The target was a YCII-related domain-containing protein from Curtobacterium.

Target sequence: MQFLLNVIDDGQSQVAGRTASATQTESDAVDRFNATLGDAVVFAAGVSAPADATVVDGRGGQESHTSGPASNTPGYVAGFWVLELADAETALRTATEASAACNRRIELRPIL

Starting minibinder sequence: MSLEALRRDLRAFLRELRRELKRAGGRVEIILRDDAGNEYTLKAVLTPTGYVNLKVYDRRGEQIVWVYPKVEEQ

Predicted structure:
Amino acid sequence: MQFLLNVIDDGQSQVAGRTASATQTESDAVDRFNATLGDAVVFAAGVSAPADATVVDGRGGQESHTSGPASNTPGYVAGFWVLELADAETALRTATEASAACNRRIELRPIL
Amino acid sequence: MSLEALRRDLRAFLRELRRELKRAGGRVEIILRDDAGNEYTLKAVLTPTGYVNLKVYDRRGEQIVWVYPKVEEQ
Repeated sequence: MQFLLNVIDDGQSQVAGRTASATQTESDAVDRFNATLGDAVVFAAGVSAPADATVVDGRGGQESHTSGPASNTPGYVAGFWVLELADAETALRTATEASAACNRRIELRPIL
Repeated sequence: MSLEALRRDLRAFLRELRRELKRAGGRVEIILRDDAGNEYTLKAVLTPTGYVNLKVYDRRGEQIVWVYPKVEEQ
């Protein structure tokens, strides 16, 4: 089964004066976490700051472009994993470990 | 190496990076520059399971890129 793990930054990087990057401690913890995944990673990456986002809406025959993230909340996607895991119970444990390593919330979603 | 050259041919760059990683014992550090002369540090590690753990840092030491591709030998 495939799962999406979204890393949610709740504004903590901005409060710390960083743009959207992990601290060295967090980066090292993520490296150790990645090592535990073996060959289960389909793809993973960090994502640029929400200031780099463009929200595009083409519904109803109109087109709009707005700067910034789509959400009104401070939480934004800072990175992600796509993982091949045996089941949802394994995915929940894996996401818990990812959350501890990232020092951020993880939004765990099965890929349909 | 320039950042612009990297962006033009990323696939070829990853293949070459994998070759350099194997030659260097699984780890490399490379200095990149953009057209404006800004300097970046690329660090890459070849994992035992065939991933390239690739990070780019700016001059302040902030990690501005992280990608974790699986790169096959071909």

Structures and binding changes alike were computed rather than measured, reflecting how each variant's predicted interface was rated.

The first variant carried Y51N, in the binder's third strand. Tyr51 lay against the target's Asp39 and Val41 and hydrogen-bonded to the backbone of both. Predicted affinity was far lower than for the starting design, which remained the running best. The calculation could not place the variant on the target with confidence. Asparagine can form hydrogen bonds too, but it probably lacked both the reach and the broad ring that let tyrosine fit this target loop.

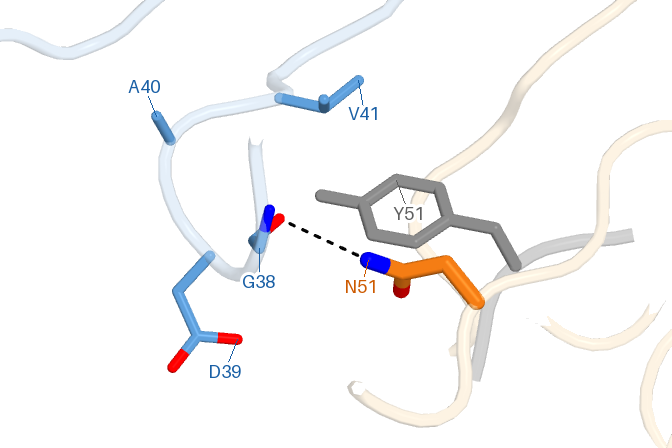
Y51N is shown with the old side chain in gray, the new one in orange, and target residues Gly38, Asp39, Ala40 and Val41 in blue. In every panel, a dashed line is a polar contact in that particular model; some don't hold up in repeat predictions, and the text doesn't count them.

Y68W changed the binder's fourth strand, where Tyr68 rested against target residues Asn34, Val41 and Ala44 and made a backbone-to-backbone hydrogen bond with Ala44. The calculation strongly disfavored this variant. No reliable bound arrangement emerged, so the new contacts were unknown. Aromatic character alone was evidently not enough, and the larger double ring may have been a poor match for a site that suited the shape of tyrosine.

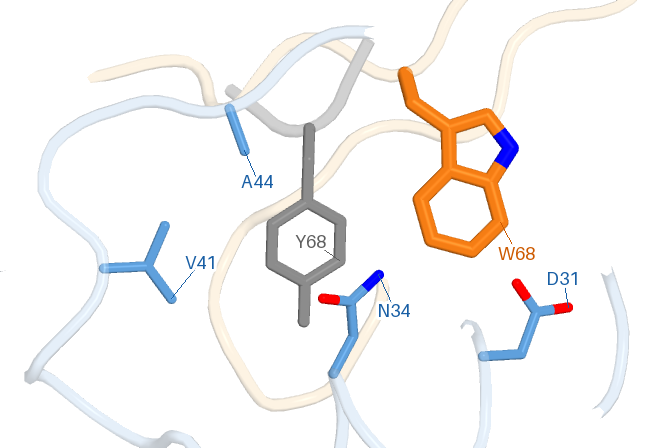
Y68W is shown beside target residues Asp31, Asn34, Val41 and Ala44.

In the third strand, N53H replaced an asparagine that hydrogen-bonded to Asp31 on a target helix. Predicted affinity fell far below that of the running best, and the variant's position on the target was uncertain. Histidine is also polar, but its ring is bulkier than an amide and presents its hydrogen-bonding groups differently, which may have spoiled the approach to Asp31.

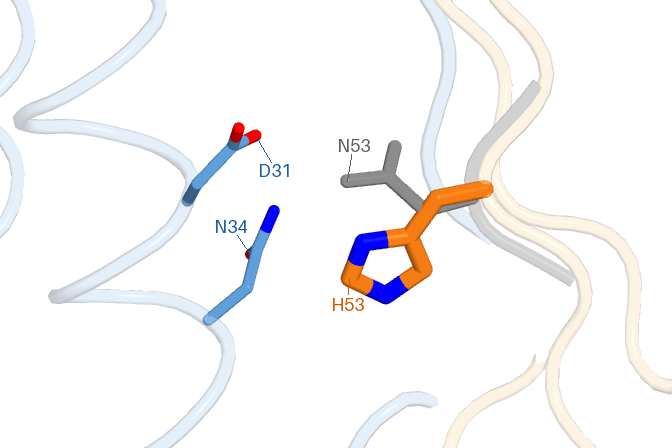
N53H is overlaid on the earlier design's pose, with target residues Asp31 and Asn34.

Two positions along the same strand, K55S changed a lysine that formed a salt bridge with the target's Asp31 and a hydrogen bond with its Ser27. This variant was heavily disfavored by the calculation and gave no dependable model of the complex. Serine is short and uncharged, so it could not supply the salt bridge and was unlikely to span the gap to the target helix.

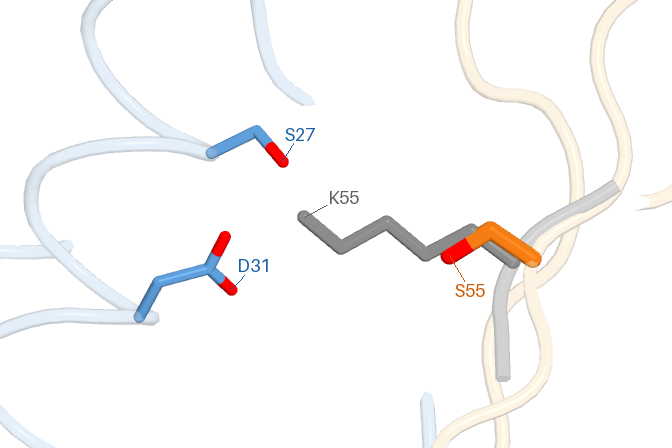
K55S is overlaid on the earlier design's pose, next to target residues Ser27 and Asp31.

E4D shortened an acidic side chain in the binder's first helix, where Glu4 had no consistent contact with the target. Predicted affinity was higher, and the variant became the running best, so E4D was carried forward. Asp4 made no lasting contact with the target either. The contacts did not explain the gain, although an indirect effect on the binder's own helix was possible.

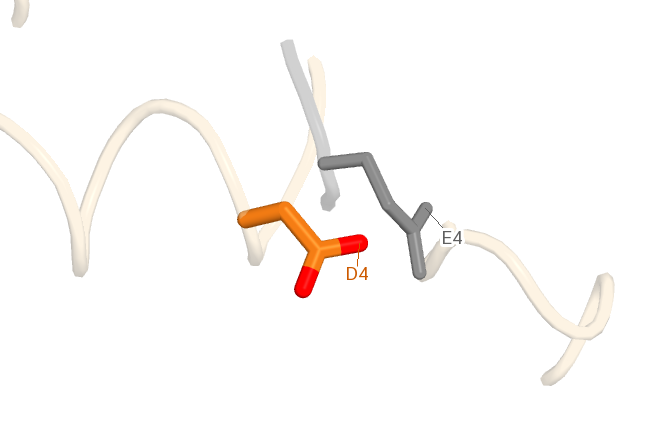
E4D is shown in close-up, with no target residue near enough to be drawn.

W66A changed the fourth-strand tryptophan, which lay against the target's Ala44, Ala45 and Trp81 and shared a backbone hydrogen bond with its Gly46. Compared with the new running best, the variant had much lower predicted affinity. It could not be placed reliably on the target. Alanine retains the backbone groups needed for the hydrogen bond, so the likelier cause was the loss of a large nonpolar surface that had covered part of the target's strands.

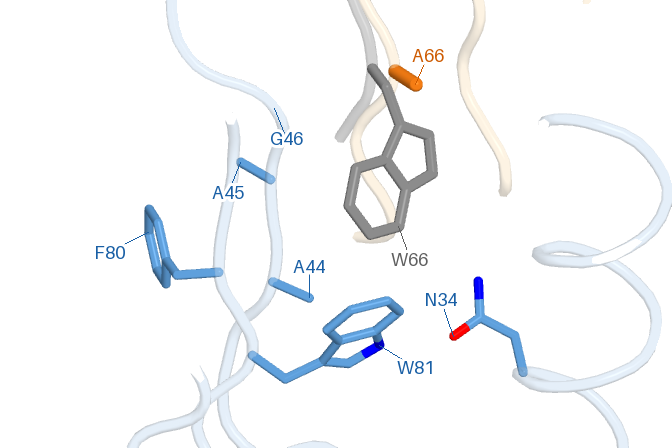
W66A is overlaid on the earlier design's pose, among target residues including Ala44, Ala45, Gly46 and Trp81.

Y51V put a small, branched side chain in place of the tyrosine that touched the target's Asp39 and Val41 and bonded to their backbone. The calculation disfavored it by a wide margin. Val51 only grazed the target's Gly38, and the tyrosine's interactions were gone. The binder's Tyr68 gained a hydrogen bond to the backbone of target Asn34, but this did not make up the difference. Valine seemed too short to lie along the loop, and its side chain had no hydrogen bond to offer.

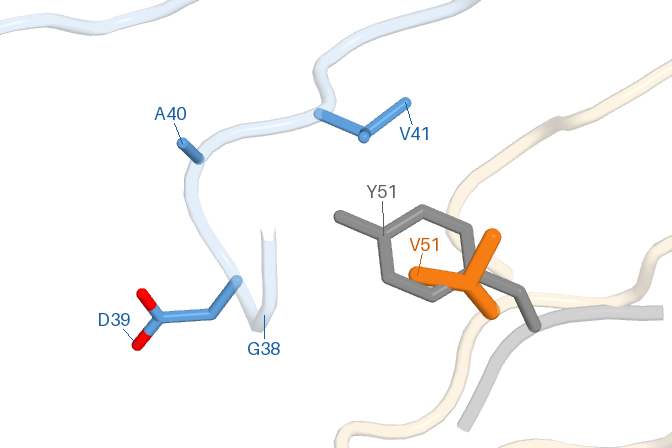
Y51V is shown against target residues Gly38, Asp39, Ala40 and Val41.

With Y51R, the same tyrosine, and its contacts with the target's Asp39 and Val41, gave way to a long, positively charged residue. Predicted affinity dropped steeply, and no trustworthy binding geometry was found. Arginine might have seemed a natural partner for Asp39, but the tyrosine's hydrogen bonds had gone to the backbone rather than to the acidic side chain. Length and charge apparently could not stand in for a hydroxyl held on a rigid ring.

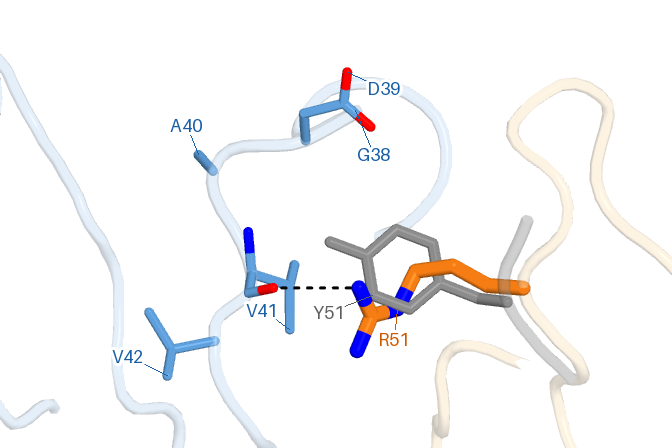
Y51R is shown with the target stretch from Gly38 to Val42.

Y57G removed a side chain from the binder's third strand, where Tyr57 only brushed the target's Gln24 and Ser27. The variant was strongly disfavored by the calculation, which left its placement unresolved. Such light contacts did not account for so large a loss. Glycine is flexible and generally a poor strand former, so the change may have loosened the strand that also carried the binder's Tyr51, Asn53 and Lys55.

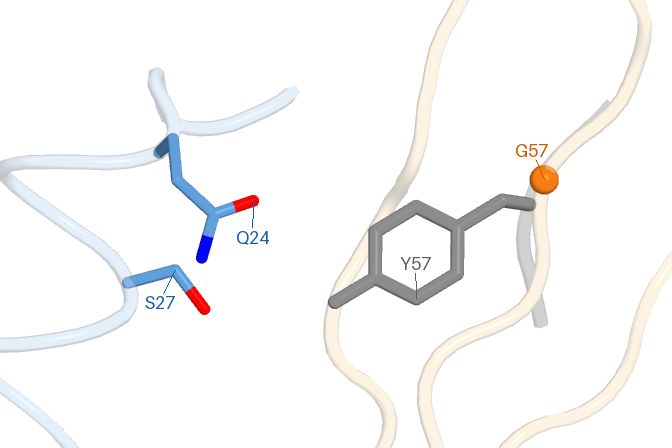
Y57G is overlaid on the earlier design's pose, near target residues Gln24 and Ser27.

Y51K placed lysine where the binder's tyrosine had lain along target Asp39 and Val41 and hydrogen-bonded to their main chain. The result was a far lower predicted affinity, without a convincing model of the bound state. Like asparagine, valine and arginine, lysine lacks an aromatic ring. Taken together, these variants suggested that the loop was best served by a flat surface and a well-positioned hydroxyl, although they did not separate the two contributions.

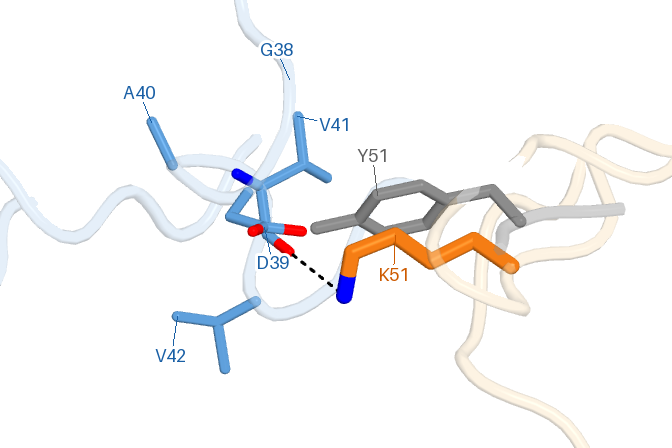
Y51K is shown alongside target residues Gly38, Asp39, Ala40, Val41 and Val42.

P69A changed a proline in the binder's fourth strand that had no persistent contact with the target. The calculation favored this variant, and it became the running best, carrying both E4D and P69A. Ala69 settled against the target's Phe43, as did the binder's Leu10 and Val67. The binder's Trp66 also gained contact with target Val30, while its Thr49 lost a hydrogen bond to the backbone of target Gly38. Proline restricts the backbone and lacks an amide hydrogen, so it often distorts a strand. Replacing it probably let the fourth strand lie more closely along the target, bringing several nonpolar side chains around Phe43.

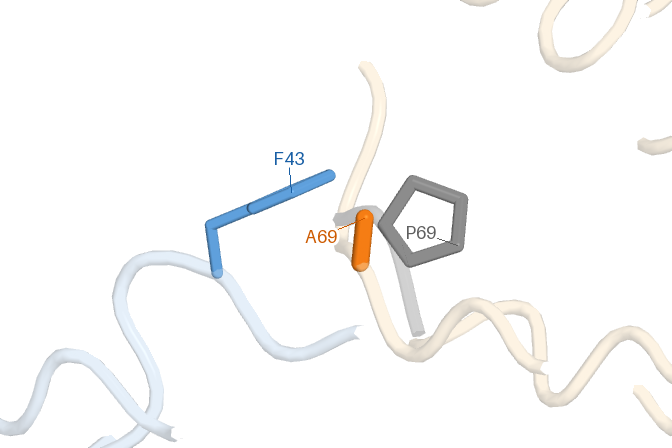
P69A is shown next to the target's Phe43.

In a binder loop, Q63R replaced a glutamine that hydrogen-bonded to the target's Ser27. Predicted affinity was essentially unchanged, and the running best kept Gln63. Arg63 formed a hydrogen bond to the same serine. Either long polar side chain appeared able to fill this role, and the added positive charge brought no evident benefit.

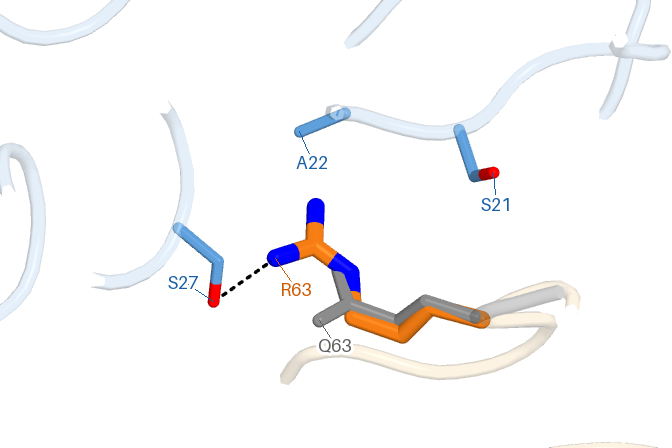
Q63R is shown with target residues Ser21, Ala22 and Ser27.

Y68R altered the tyrosine that, in the running best, touched the target's Asn34 and Val41 and paired through its backbone with target Ala44. The calculation came out heavily against the change and did not settle on a credible complex. A flexible, charged side chain was probably a poor substitute for the tyrosine ring on this partly nonpolar patch.

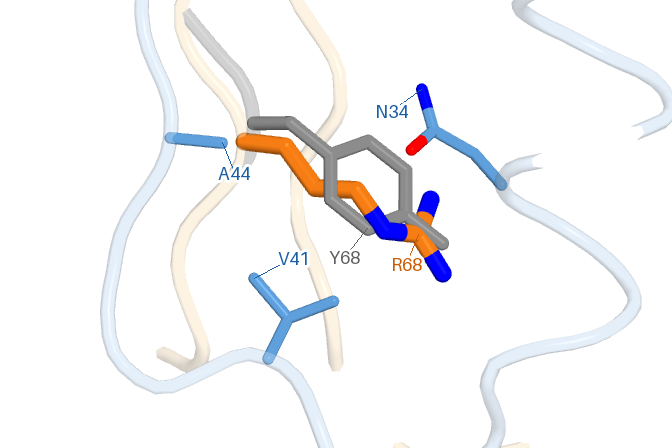
Y68R is shown among target residues Asn34, Val41 and Ala44.

K55N put a neutral amide in place of the lysine that bonded to both Ser27 and Asp31 on the target helix. Predicted affinity was much lower than for the running best, and the way the variant would sit on the target remained unclear. As with serine, hydrogen-bonding ability alone did not suffice. The position seemed to depend on lysine's charge, its reach, or both.

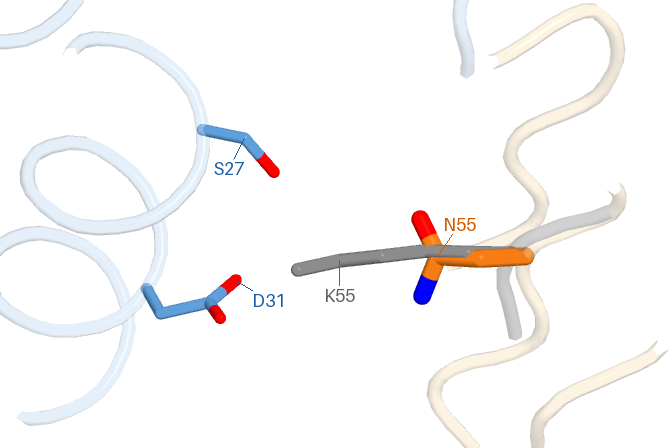
K55N is overlaid on the earlier design's pose, beside target residues Ser27 and Asp31.

Y68I introduced a branched, nonpolar residue where tyrosine met the target's Asn34 and Val41 and made the backbone bond to its Ala44. This variant was sharply disfavored by the calculation. Ile68 nevertheless kept the backbone bond and touched all three target residues, and the losses appeared elsewhere. The binder's Leu10 left target Phe43, its Tyr51 lost the hydrogen bond to the backbone of target Asp39, and its Asn53 lost the one to target Asp31. New contacts from binder Thr49 to target Asp39 and from binder Trp66 to target Gly46 did not compensate. Considered with the tryptophan and arginine variants, this suggested that tyrosine's particular shape helped seat the wider interface.

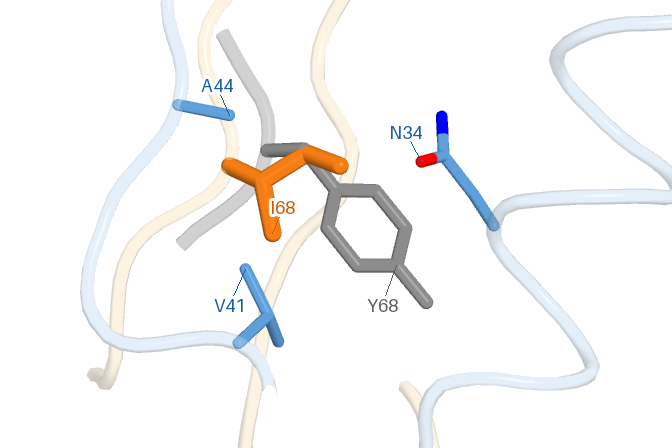
Y68I is shown beside target residues Asn34, Val41 and Ala44.

Q63H exchanged the loop glutamine, with its hydrogen bond to the target's Ser27, for histidine. The calculation had no clear preference between the two, so the running best stayed as it was. His63 lay against the target's Ser21 and hydrogen-bonded to the backbone of its Ala22. Meanwhile the binder's Trp66 gained contact with target Ser27 and lost its contacts with target Ala44, Ala45 and Trp81. The gains and losses may have roughly cancelled, and position 63 again appeared tolerant of a different polar residue.

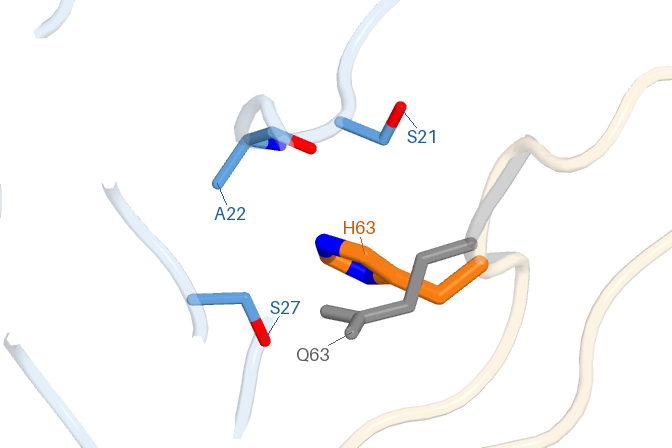
Q63H is shown near target residues Ser21, Ala22 and Ser27.

K55L substituted a nonpolar side chain for the lysine that made the salt bridge to target Asp31 and the hydrogen bond to target Ser27. Predicted affinity was far lower, and no bound structure could be assigned with confidence. Leucine's side chain can make neither interaction and would presumably have faced a charged carboxylate with nothing to offer it. Serine, asparagine and leucine are all neutral and shorter than lysine, which pointed to a need for a long, positive side chain here.

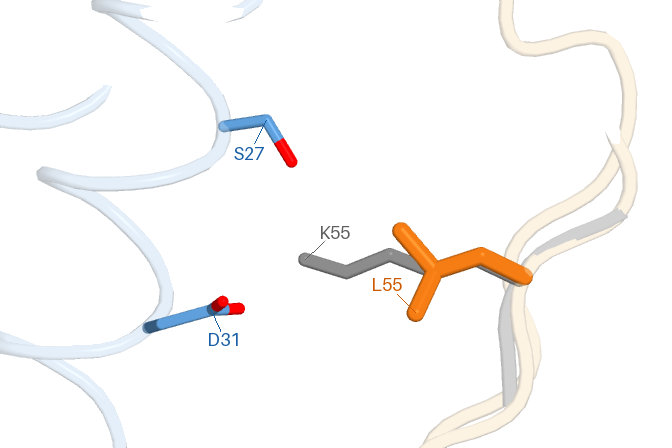
K55L is overlaid on the earlier design's pose, with target residues Ser27 and Asp31.

The best design overall carried E4D and P69A. Its predicted affinity was far higher than that of the starting design, and its interface was modelled with confidence.

Final sequence: MSLDALRRDLRAFLRELRRELKRAGGRVEIILRDDAGNEYTLKAVLTPTGYVNLKVYDRRGEQIVWVYAKVEEQ

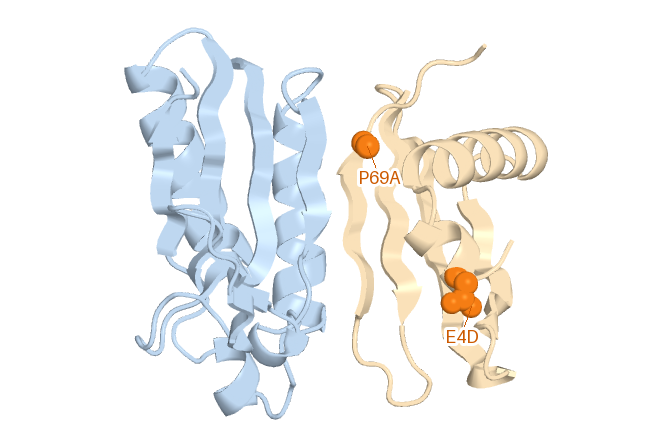
The whole final complex is shown with the target in pale blue, the binder in pale orange, and the side chains changed by E4D and P69A as orange spheres.

The predictions favored a binder whose fourth strand paired with the target's backbone at Ala44 and Gly46. On that strand, they preferred tryptophan at position 66, covering the target's Val30, Ala44, Ala45 and Trp81, and tyrosine at 68, against its Asn34 and Val41. Alanine was preferred to proline at 69, where it joined the binder's Leu10 and Val67 around target Phe43.

On the third strand, the calculation favored tyrosine at 51 for the backbone of the target loop, asparagine at 53 for target Asp31, and lysine at 55 for both Asp31 and Ser27. Binder position 63 accepted glutamine, arginine or histidine about equally, and aspartate was preferred to glutamate at 4 for reasons the contacts did not reveal. In the final model, the binder's Glu62 also engaged the target loop from Arg18 to Ser21, its Thr49 touched target Gly38, and its Lys70 formed a salt bridge with target Asp39, but no variant tested these positions.

The changes to avoid, according to the predictions, were replacing either tyrosine at 51 or 68, cutting Trp66 down to alanine, putting histidine at 53, and giving position 55 a shorter, neutral side chain. Glycine at 57 and proline at 69 were also disfavored, which suggested that well-formed binder strands mattered alongside the side chains they presented to the target.